# Fitting a helical minibinder to the flagellar chaperone FliS

The surface covered by this binder was built mostly from helices, with a short loop along one side. It mixed leucines, aromatic rings and a methionine with polar and charged side chains. It belonged to FliS, a flagellar secretion chaperone from Verrucomicrobiota, and the binder was a three-helix protein of 64 residues.

Target sequence: MPPRNPWESYRRIATQTAPPGQLVLMLYDGAIRALEQALRGFGSDDPATANATIHNGTQRAIEIIRELNYSLNMEKGGECAATLRRLYDYFERRLFESNLRKERTGIEEVLRHLNTLRDAWATMLMQQGGLVAAESVRPGAVAVSNA

Starting binder: KKKSAADYFKELVKAAKEGADPEKLIEILAKLFKAAANGDDDDEDEEENEEVFEMLIEAYLKEQ

Structure prediction before any mutation:
Amino acid sequence: MPPRNPWESYRRIATQTAPPGQLVLMLYDGAIRALEQALRGFGSDDPATANATIHNGTQRAIEIIRELNYSLNMEKGGECAATLRRLYDYFERRLFESNLRKERTGIEEVLRHLNTLRDAWATMLMQQGGLVAAESVRPGAVAVSNA
Amino acid sequence: KKKSAADYFKELVKAAKEGADPEKLIEILAKLFKAAANGDDDDEDEEENEEVFEMLIEAYLKEQ
Repeated sequence: MPPRNPWESYRRIATQTAPPGQLVLMLYDGAIRALEQALRGFGSDDPATANATIHNGTQRAIEIIRELNYSLNMEKGGECAATLRRLYDYFERRLFESNLRKERTGIEEVLRHLNTLRDAWATMLMQQGGLVAAESVRPGAVAVSNA
Repeated sequence: KKKSAADYFKELVKAAKEGADPEKLIEILAKLFKAAANGDDDDEDEEENEEVFEMLIEAYLKEQ
């Protein structure tokens, strides 16, 4: 009746309830989108709009990264969770400093890192057969196919 | 060549203890995530990868 190993039980539960891996992917995508919007501020001709756009996008990304950080299970995640927390702390600090100084480089750096983690996480979930449409969650990826 | 998720986990622990910069840690994490997904070999690697995958998911299974 129950699965023969914890792996099979976990996959079945994740498919039938809120898929925690998919929630993480959505948070990555939200933070990425927020930073992309922040970066648009550097191209604005209006200084007030530029500063507001950079600030709002960066702050939203920081809030989302804090949710990722806070959601970590340090007891069950072991050194992986500890390392992720260190990285999220670094991302938050890097973004805060970049917004304070209006520096594009730090925002671009964190954006690259989030994309690397997001793509690897999505690949992992796709292999497990539990991720229905990771690429279809992001607007750019969906626009290619029909809308 | 064919590293298991457990191998990458050991690399992660070692790099973190050595104070590796974020770029290195992210690179190892990305490889770890992808290795945890590779579970179709006929070796013991499949079982180790599945254990690491469970740990990764549980790292984010905090109650709301």

All structures and binding outcomes here were computed, and none was measured. Each mutant was made from the best binder so far, called the working design, and compared with it.

## N38H

The predicted affinity of N38H showed no real departure from the starting design. Binder Asn38, in the second helix, had only grazed target Gln127, and histidine similarly brushed target Gln128. So marginal a position probably had little to contribute with either side chain. Asparagine was retained.

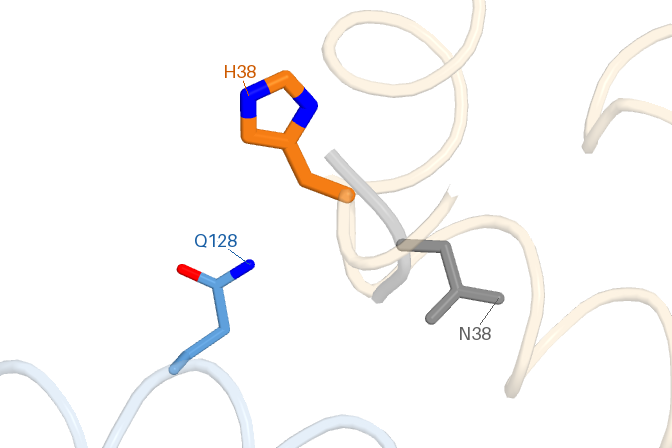
N38H beside target Gln128, with the old side chain in gray, the new one in orange and the target in blue. Each close-up shows one of several predicted models, with close polar atoms joined by dashes; a bond that most other predictions lack is treated as absent in the text.

## Y60Q

Swapping in Y60Q gave a stronger predicted binder. In the third helix, binder Tyr60 had rested against target Val24, Leu72, Leu84 and Trp121 and hydrogen-bonded to Tyr88. Glutamine kept the Val24 and Trp121 contacts and the bond to Tyr88, and added a hydrogen bond to the backbone of target Leu68.

Nearby, binder Ala59 and Leu61 gained contact with target Gly77 and Val24, respectively. A slimmer, more flexible side chain may have let this end of the helix settle more comfortably. Y60Q became the working design.

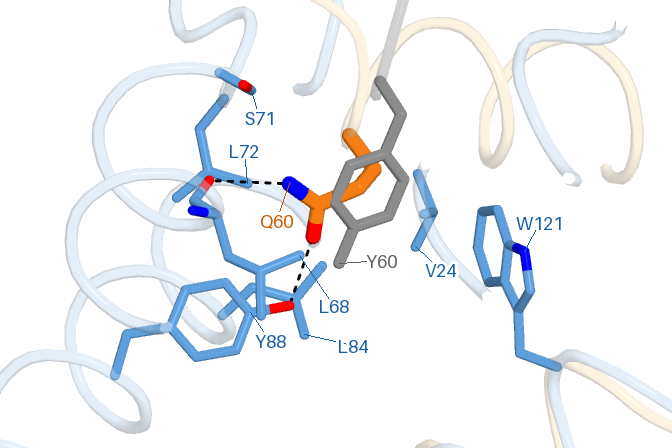
Y60Q among target Val24, Leu68, Leu72, Leu84, Tyr88 and Trp121.

## E63K

In the E63K mutant, modelled recognition of the target was intact. Binder Glu63, in the tail, had scarcely reached target Asn73, and lysine made no lasting contact. The charge reversal presumably mattered little because neither residue had a charged partner. It was not carried forward.

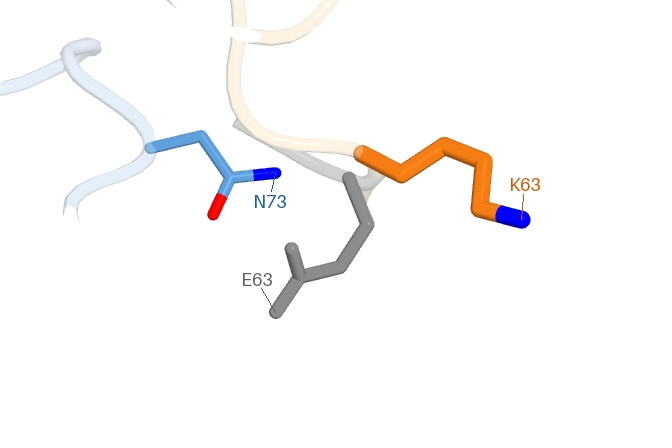
E63K near target Asn73.

## P22M and K34A

With P22M and K34A together, the binder's predicted hold loosened. Both lay in the second helix. Binder Pro22 had leaned on target Tyr90, and methionine extended this contact to Arg86 and Leu87. Binder Lys34 had lain against target Ala120, from which alanine withdrew.

The backbone hydrogen bond from binder Ala16 to target Arg86 also disappeared. Losing proline's rigidity or lysine's long aliphatic stem could have been responsible, but the pair did not separate these possibilities. Both substitutions were discarded.

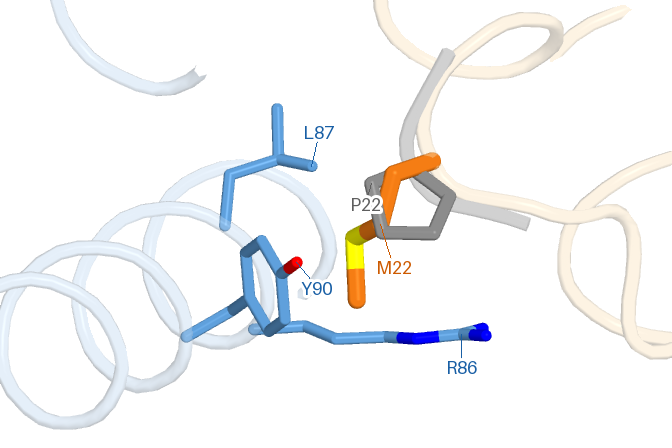
P22M beside target Arg86, Leu87 and Tyr90.

## L25W

Predicted affinity fell sharply with L25W. Binder Leu25, in the second helix, had nestled against target Thr83 and Leu87, whereas tryptophan lost both and met Arg86 instead. The rigid indole was probably too large for the space that leucine filled, so greater hydrophobic bulk brought a poorer fit. Leucine stayed.

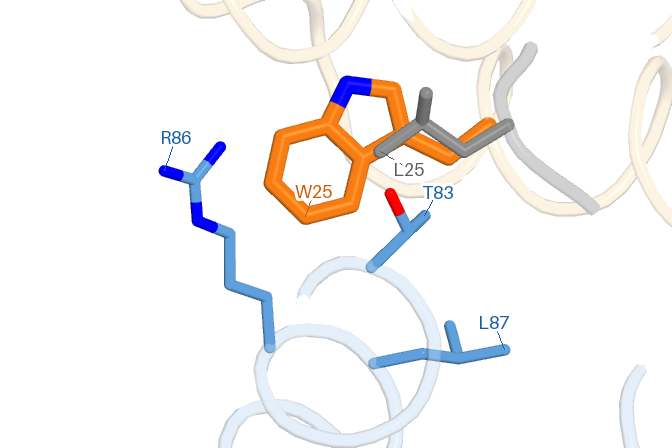
L25W with target Thr83, Arg86 and Leu87.

## Q60T

Introducing Q60T left an about equally good binder in the predictions. Threonine at binder position 60 kept contact with target Trp121 but gave up Val24 and the hydrogen bonds to Leu68 and Tyr88. Small gains appeared elsewhere, including binder Ala59 against target Cys80.

This result helped interpret Y60Q. Since glutamine's hydrogen bonds could be lost at no clear cost, its advantage may have come largely from removing the bulky tyrosine ring. The working design kept Gln60.

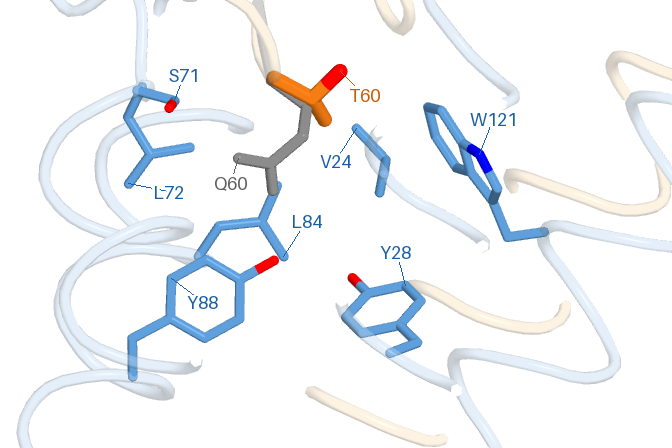
Q60T among target Val24, Leu72, Leu84, Tyr88 and Trp121.

## A37L

The A37L mutant was predicted to recognize the target less well. Binder Ala37, late in the second helix, had fitted against target Met124 and Gln127. Leucine stayed on Gln127 and formed a backbone hydrogen bond to it, but lost Met124.

Farther away, binder Glu23 lost its salt bridge to target Arg112, and binder Ile57 left target Trp121. The larger side chain may have wedged apart helices that alanine allowed to lie close. It was not adopted.

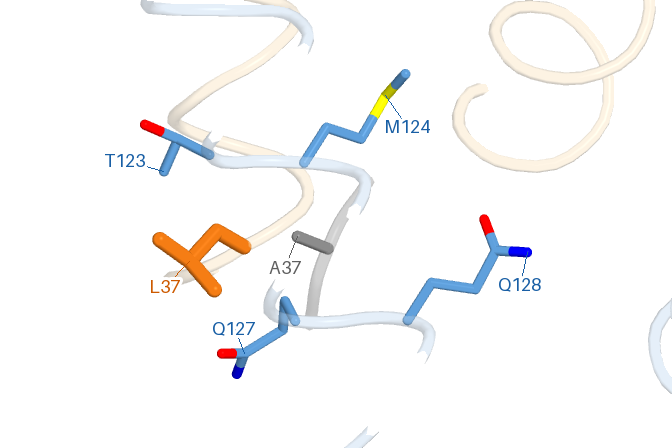
A37L beside target Thr123, Met124, Gln127 and Gln128.

## E50A

With E50A present, the modelled grip on the target held. Binder Glu50, in the third helix, had made only glancing contact with target Tyr10, and alanine made none that persisted. The carboxylate evidently contributed little at this edge. The working design was unchanged.

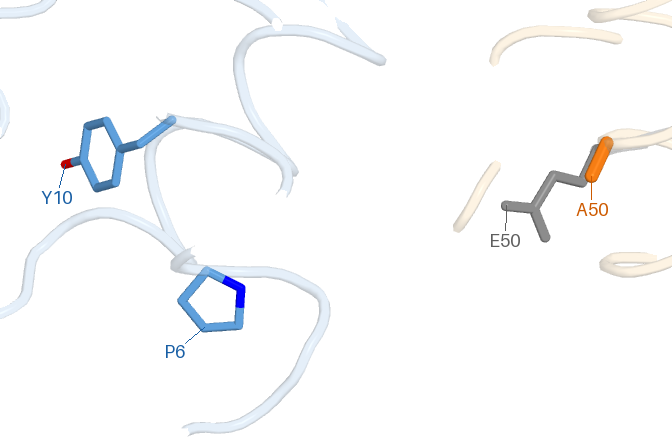
E50A near target Pro6 and Tyr10.

## K62G

Computed affinity stayed about level with K62G. Binder Lys62, just beyond the third helix, had lain against target Ser71 and shared a backbone-to-backbone hydrogen bond with it. Glycine only skimmed Ser71 and Asn73. These contacts therefore seemed dispensable, although removing them brought no benefit, and lysine remained.

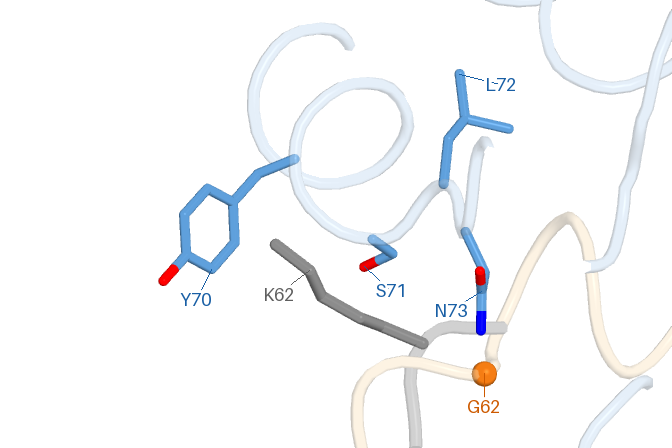
K62G beside target Tyr70, Ser71, Leu72 and Asn73.

## F53R

Swapping in F53R strengthened predicted binding. Binder Phe53, in the third helix, had covered target Met124 and Gln128, and arginine kept only Met124. Elsewhere, binder Ala36 and Ala37 gained contact with target Met124 and Thr123, respectively, and binder Glu58 formed a salt bridge with target Lys76.

Arginine can lay its stem on a nonpolar neighbor while leaving its charge in water, which may have suited this border. It formed no salt bridge with the target itself, so any benefit was possibly indirect. F53R joined Y60Q in the working design.

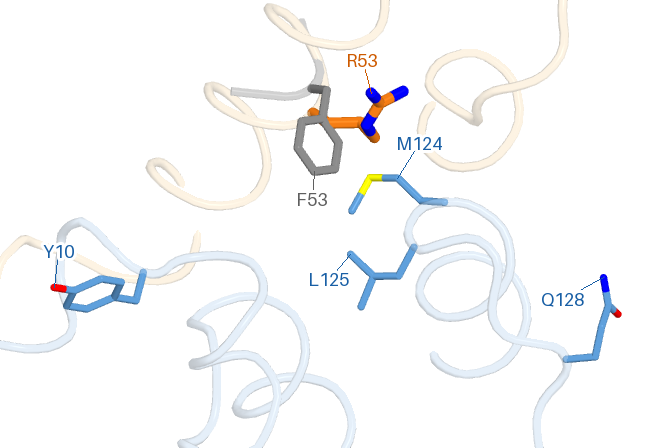
F53R with target Tyr10, Met124, Leu125 and Gln128.

## K62L

In the K62L mutant, predicted recognition was poorer. Binder Lys62 now had hydrogen bonds to the backbones of target Tyr70 and Ser71 and also touched Asn73. Leucine lost these bonds and lay against target Leu23 and Ser71, while binder Arg53 and Ile57 left target Met124 and Trp121.

Because glycine had been tolerated, albeit before F53R, the loss of lysine was an incomplete explanation. Leucine may instead have drawn the tail toward a nonpolar patch and disturbed the pose. It was set aside.

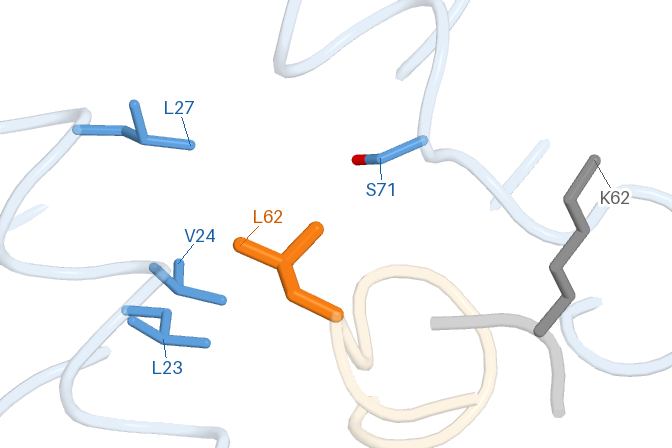
K62L near target Leu23, Val24, Leu27 and Ser71, with the old binder superimposed on the new pose.

## F9L

With F9L, the binder's expected hold was much the same. In the first helix, binder Phe9 had been just within reach of target Cys80, and so was leucine. Such a light contact apparently did not require an aromatic ring. Phenylalanine was kept.

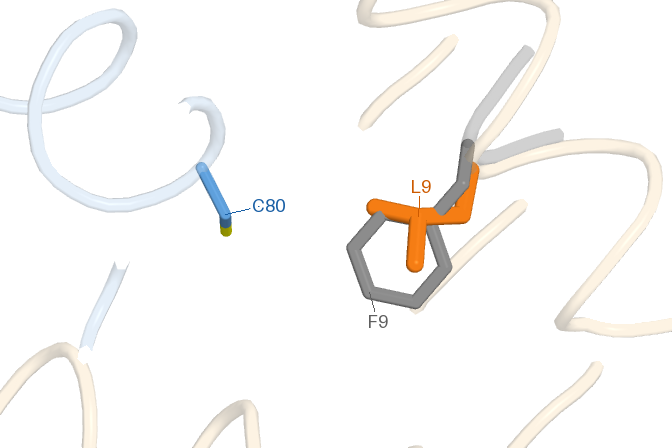
F9L near target Cys80.

## A36I

A36I caused a large decline in predicted affinity. Binder Ala36, in the second helix, had sat against target Met124, as did isoleucine. However, binder Lys34 lost target Thr123, and the salt bridge from binder Glu58 to target Lys76 broke.

The local contacts did not explain so large an effect. A beta-branched side chain may have crowded the interface or the binder's own core. Alanine remained.

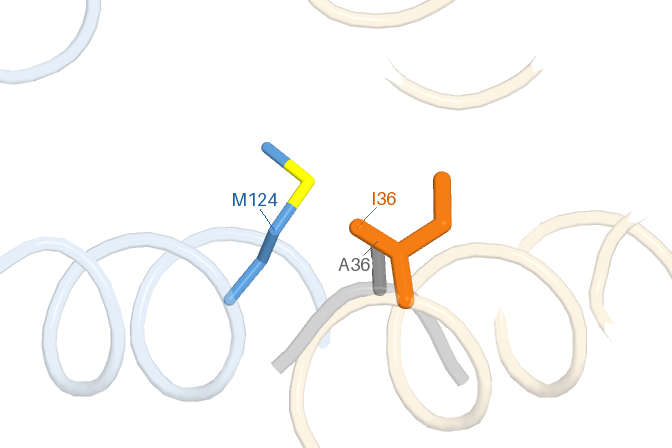
A36I against target Met124.

## A59V

Introducing A59V produced a binder of similar predicted strength. At binder position 59, in the third helix, valine preserved alanine's backbone hydrogen bond with target Asn73 and its contacts with Gly77 and Cys80. It also reached target Ala81, Leu84 and Trp121.

Meanwhile, binder Arg53 and Ile57 lost target Met124 and Trp121, which perhaps offset the local gain. Valine fitted but was not carried forward.

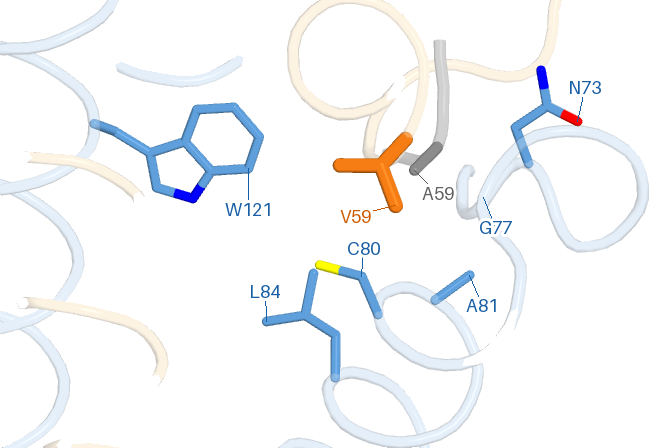
A59V among target Asn73, Gly77, Cys80, Ala81, Leu84 and Trp121.

## F33L and A37L

In the mutant combining F33L and A37L, modelled recognition was far poorer. Leucine at binder position 33, in the second helix, kept phenylalanine's contacts with target Ala120, Trp121 and Met124. Binder Leu37 exchanged target Thr123 and Met124 for Gln127, and binder Ile57 again lost target Trp121.

A37L alone had lowered predicted affinity in an earlier working design, so it probably contributed here. The effect of F33L could not be isolated, and neither substitution was kept.

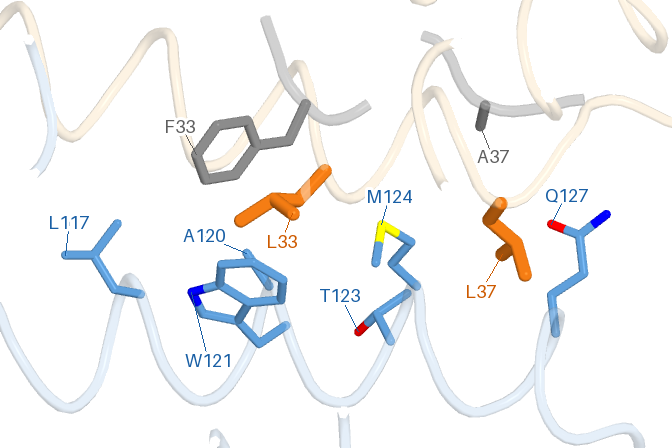
F33L and A37L along target Ala120, Trp121, Thr123, Met124 and Gln127.

## F33M and E58D

With F33M and E58D together, the predicted hold tightened. Binder Met33 retained target Ala120 and Trp121 but released Met124. In the third helix, binder Asp58 still touched target Lys76, although without glutamate's salt bridge. Binder Phe9 gained contact with target Glu79 and Cys80, while binder Glu23 approached the like-charged target Glu109.

These contacts offered no clear explanation. Flexible methionine may have adapted better to the target helix, but neither substitution was tested alone. Both entered the working design.

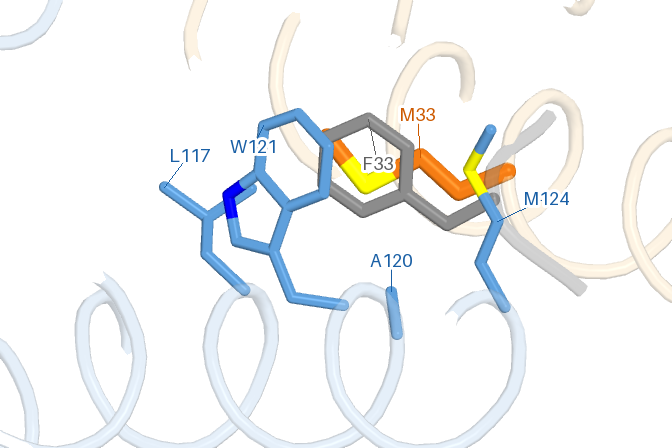
F33M beside target Leu117, Ala120, Trp121 and Met124.

## The resulting design

The best design carried F33M, F53R, E58D and Y60Q. It was predicted to bind far better than the starting binder, and its interface was modelled with confidence.

Final binder: KKKSAADYFKELVKAAKEGADPEKLIEILAKLMKAAANGDDDDEDEEENEEVREMLIDAQLKEQ

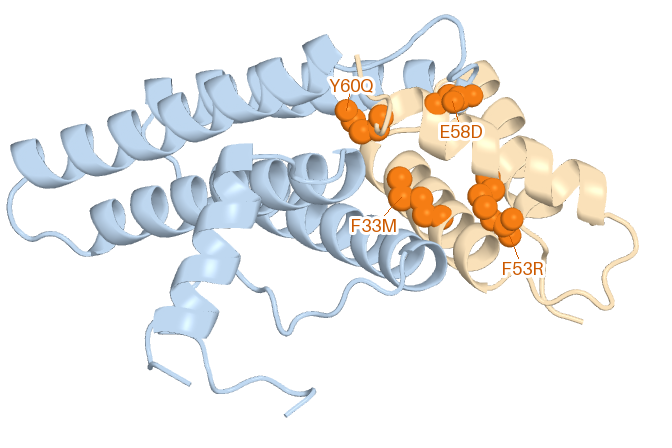
The final complex, with the target in pale blue, the binder in pale orange and side chains that differ from the start as orange spheres.

## What the target wants from a binder

The predictions favored a close-fitting nonpolar face on the second helix. Binder Ile26 covered target Leu87, Phe91 and Leu117, and binder Leu29 met target Leu84, although neither was varied. Position 25 preferred leucine to tryptophan, and positions 36 and 37 preferred alanine near target Met124. Methionine at 33, against target Ala120 and Trp121, was favored in combination with Asp58. Binder Pro22 and Lys34 were best left in place, on the evidence of their joint replacement.

On the third helix, the predictions favored a polar residue smaller than tyrosine at binder position 60, facing target Trp121, and arginine over phenylalanine at 53. Alanine or valine served at 59, whose backbone bonded to target Asn73. Binder positions 9, 38, 50 and 63 tolerated the substitutions tried.

The changes to avoid were added bulk at 25, 36 and 37 and leucine at 62. Overall, the models favored side chains that seemed to let the helices lie close, and extra contacts alone did not ensure stronger predicted binding.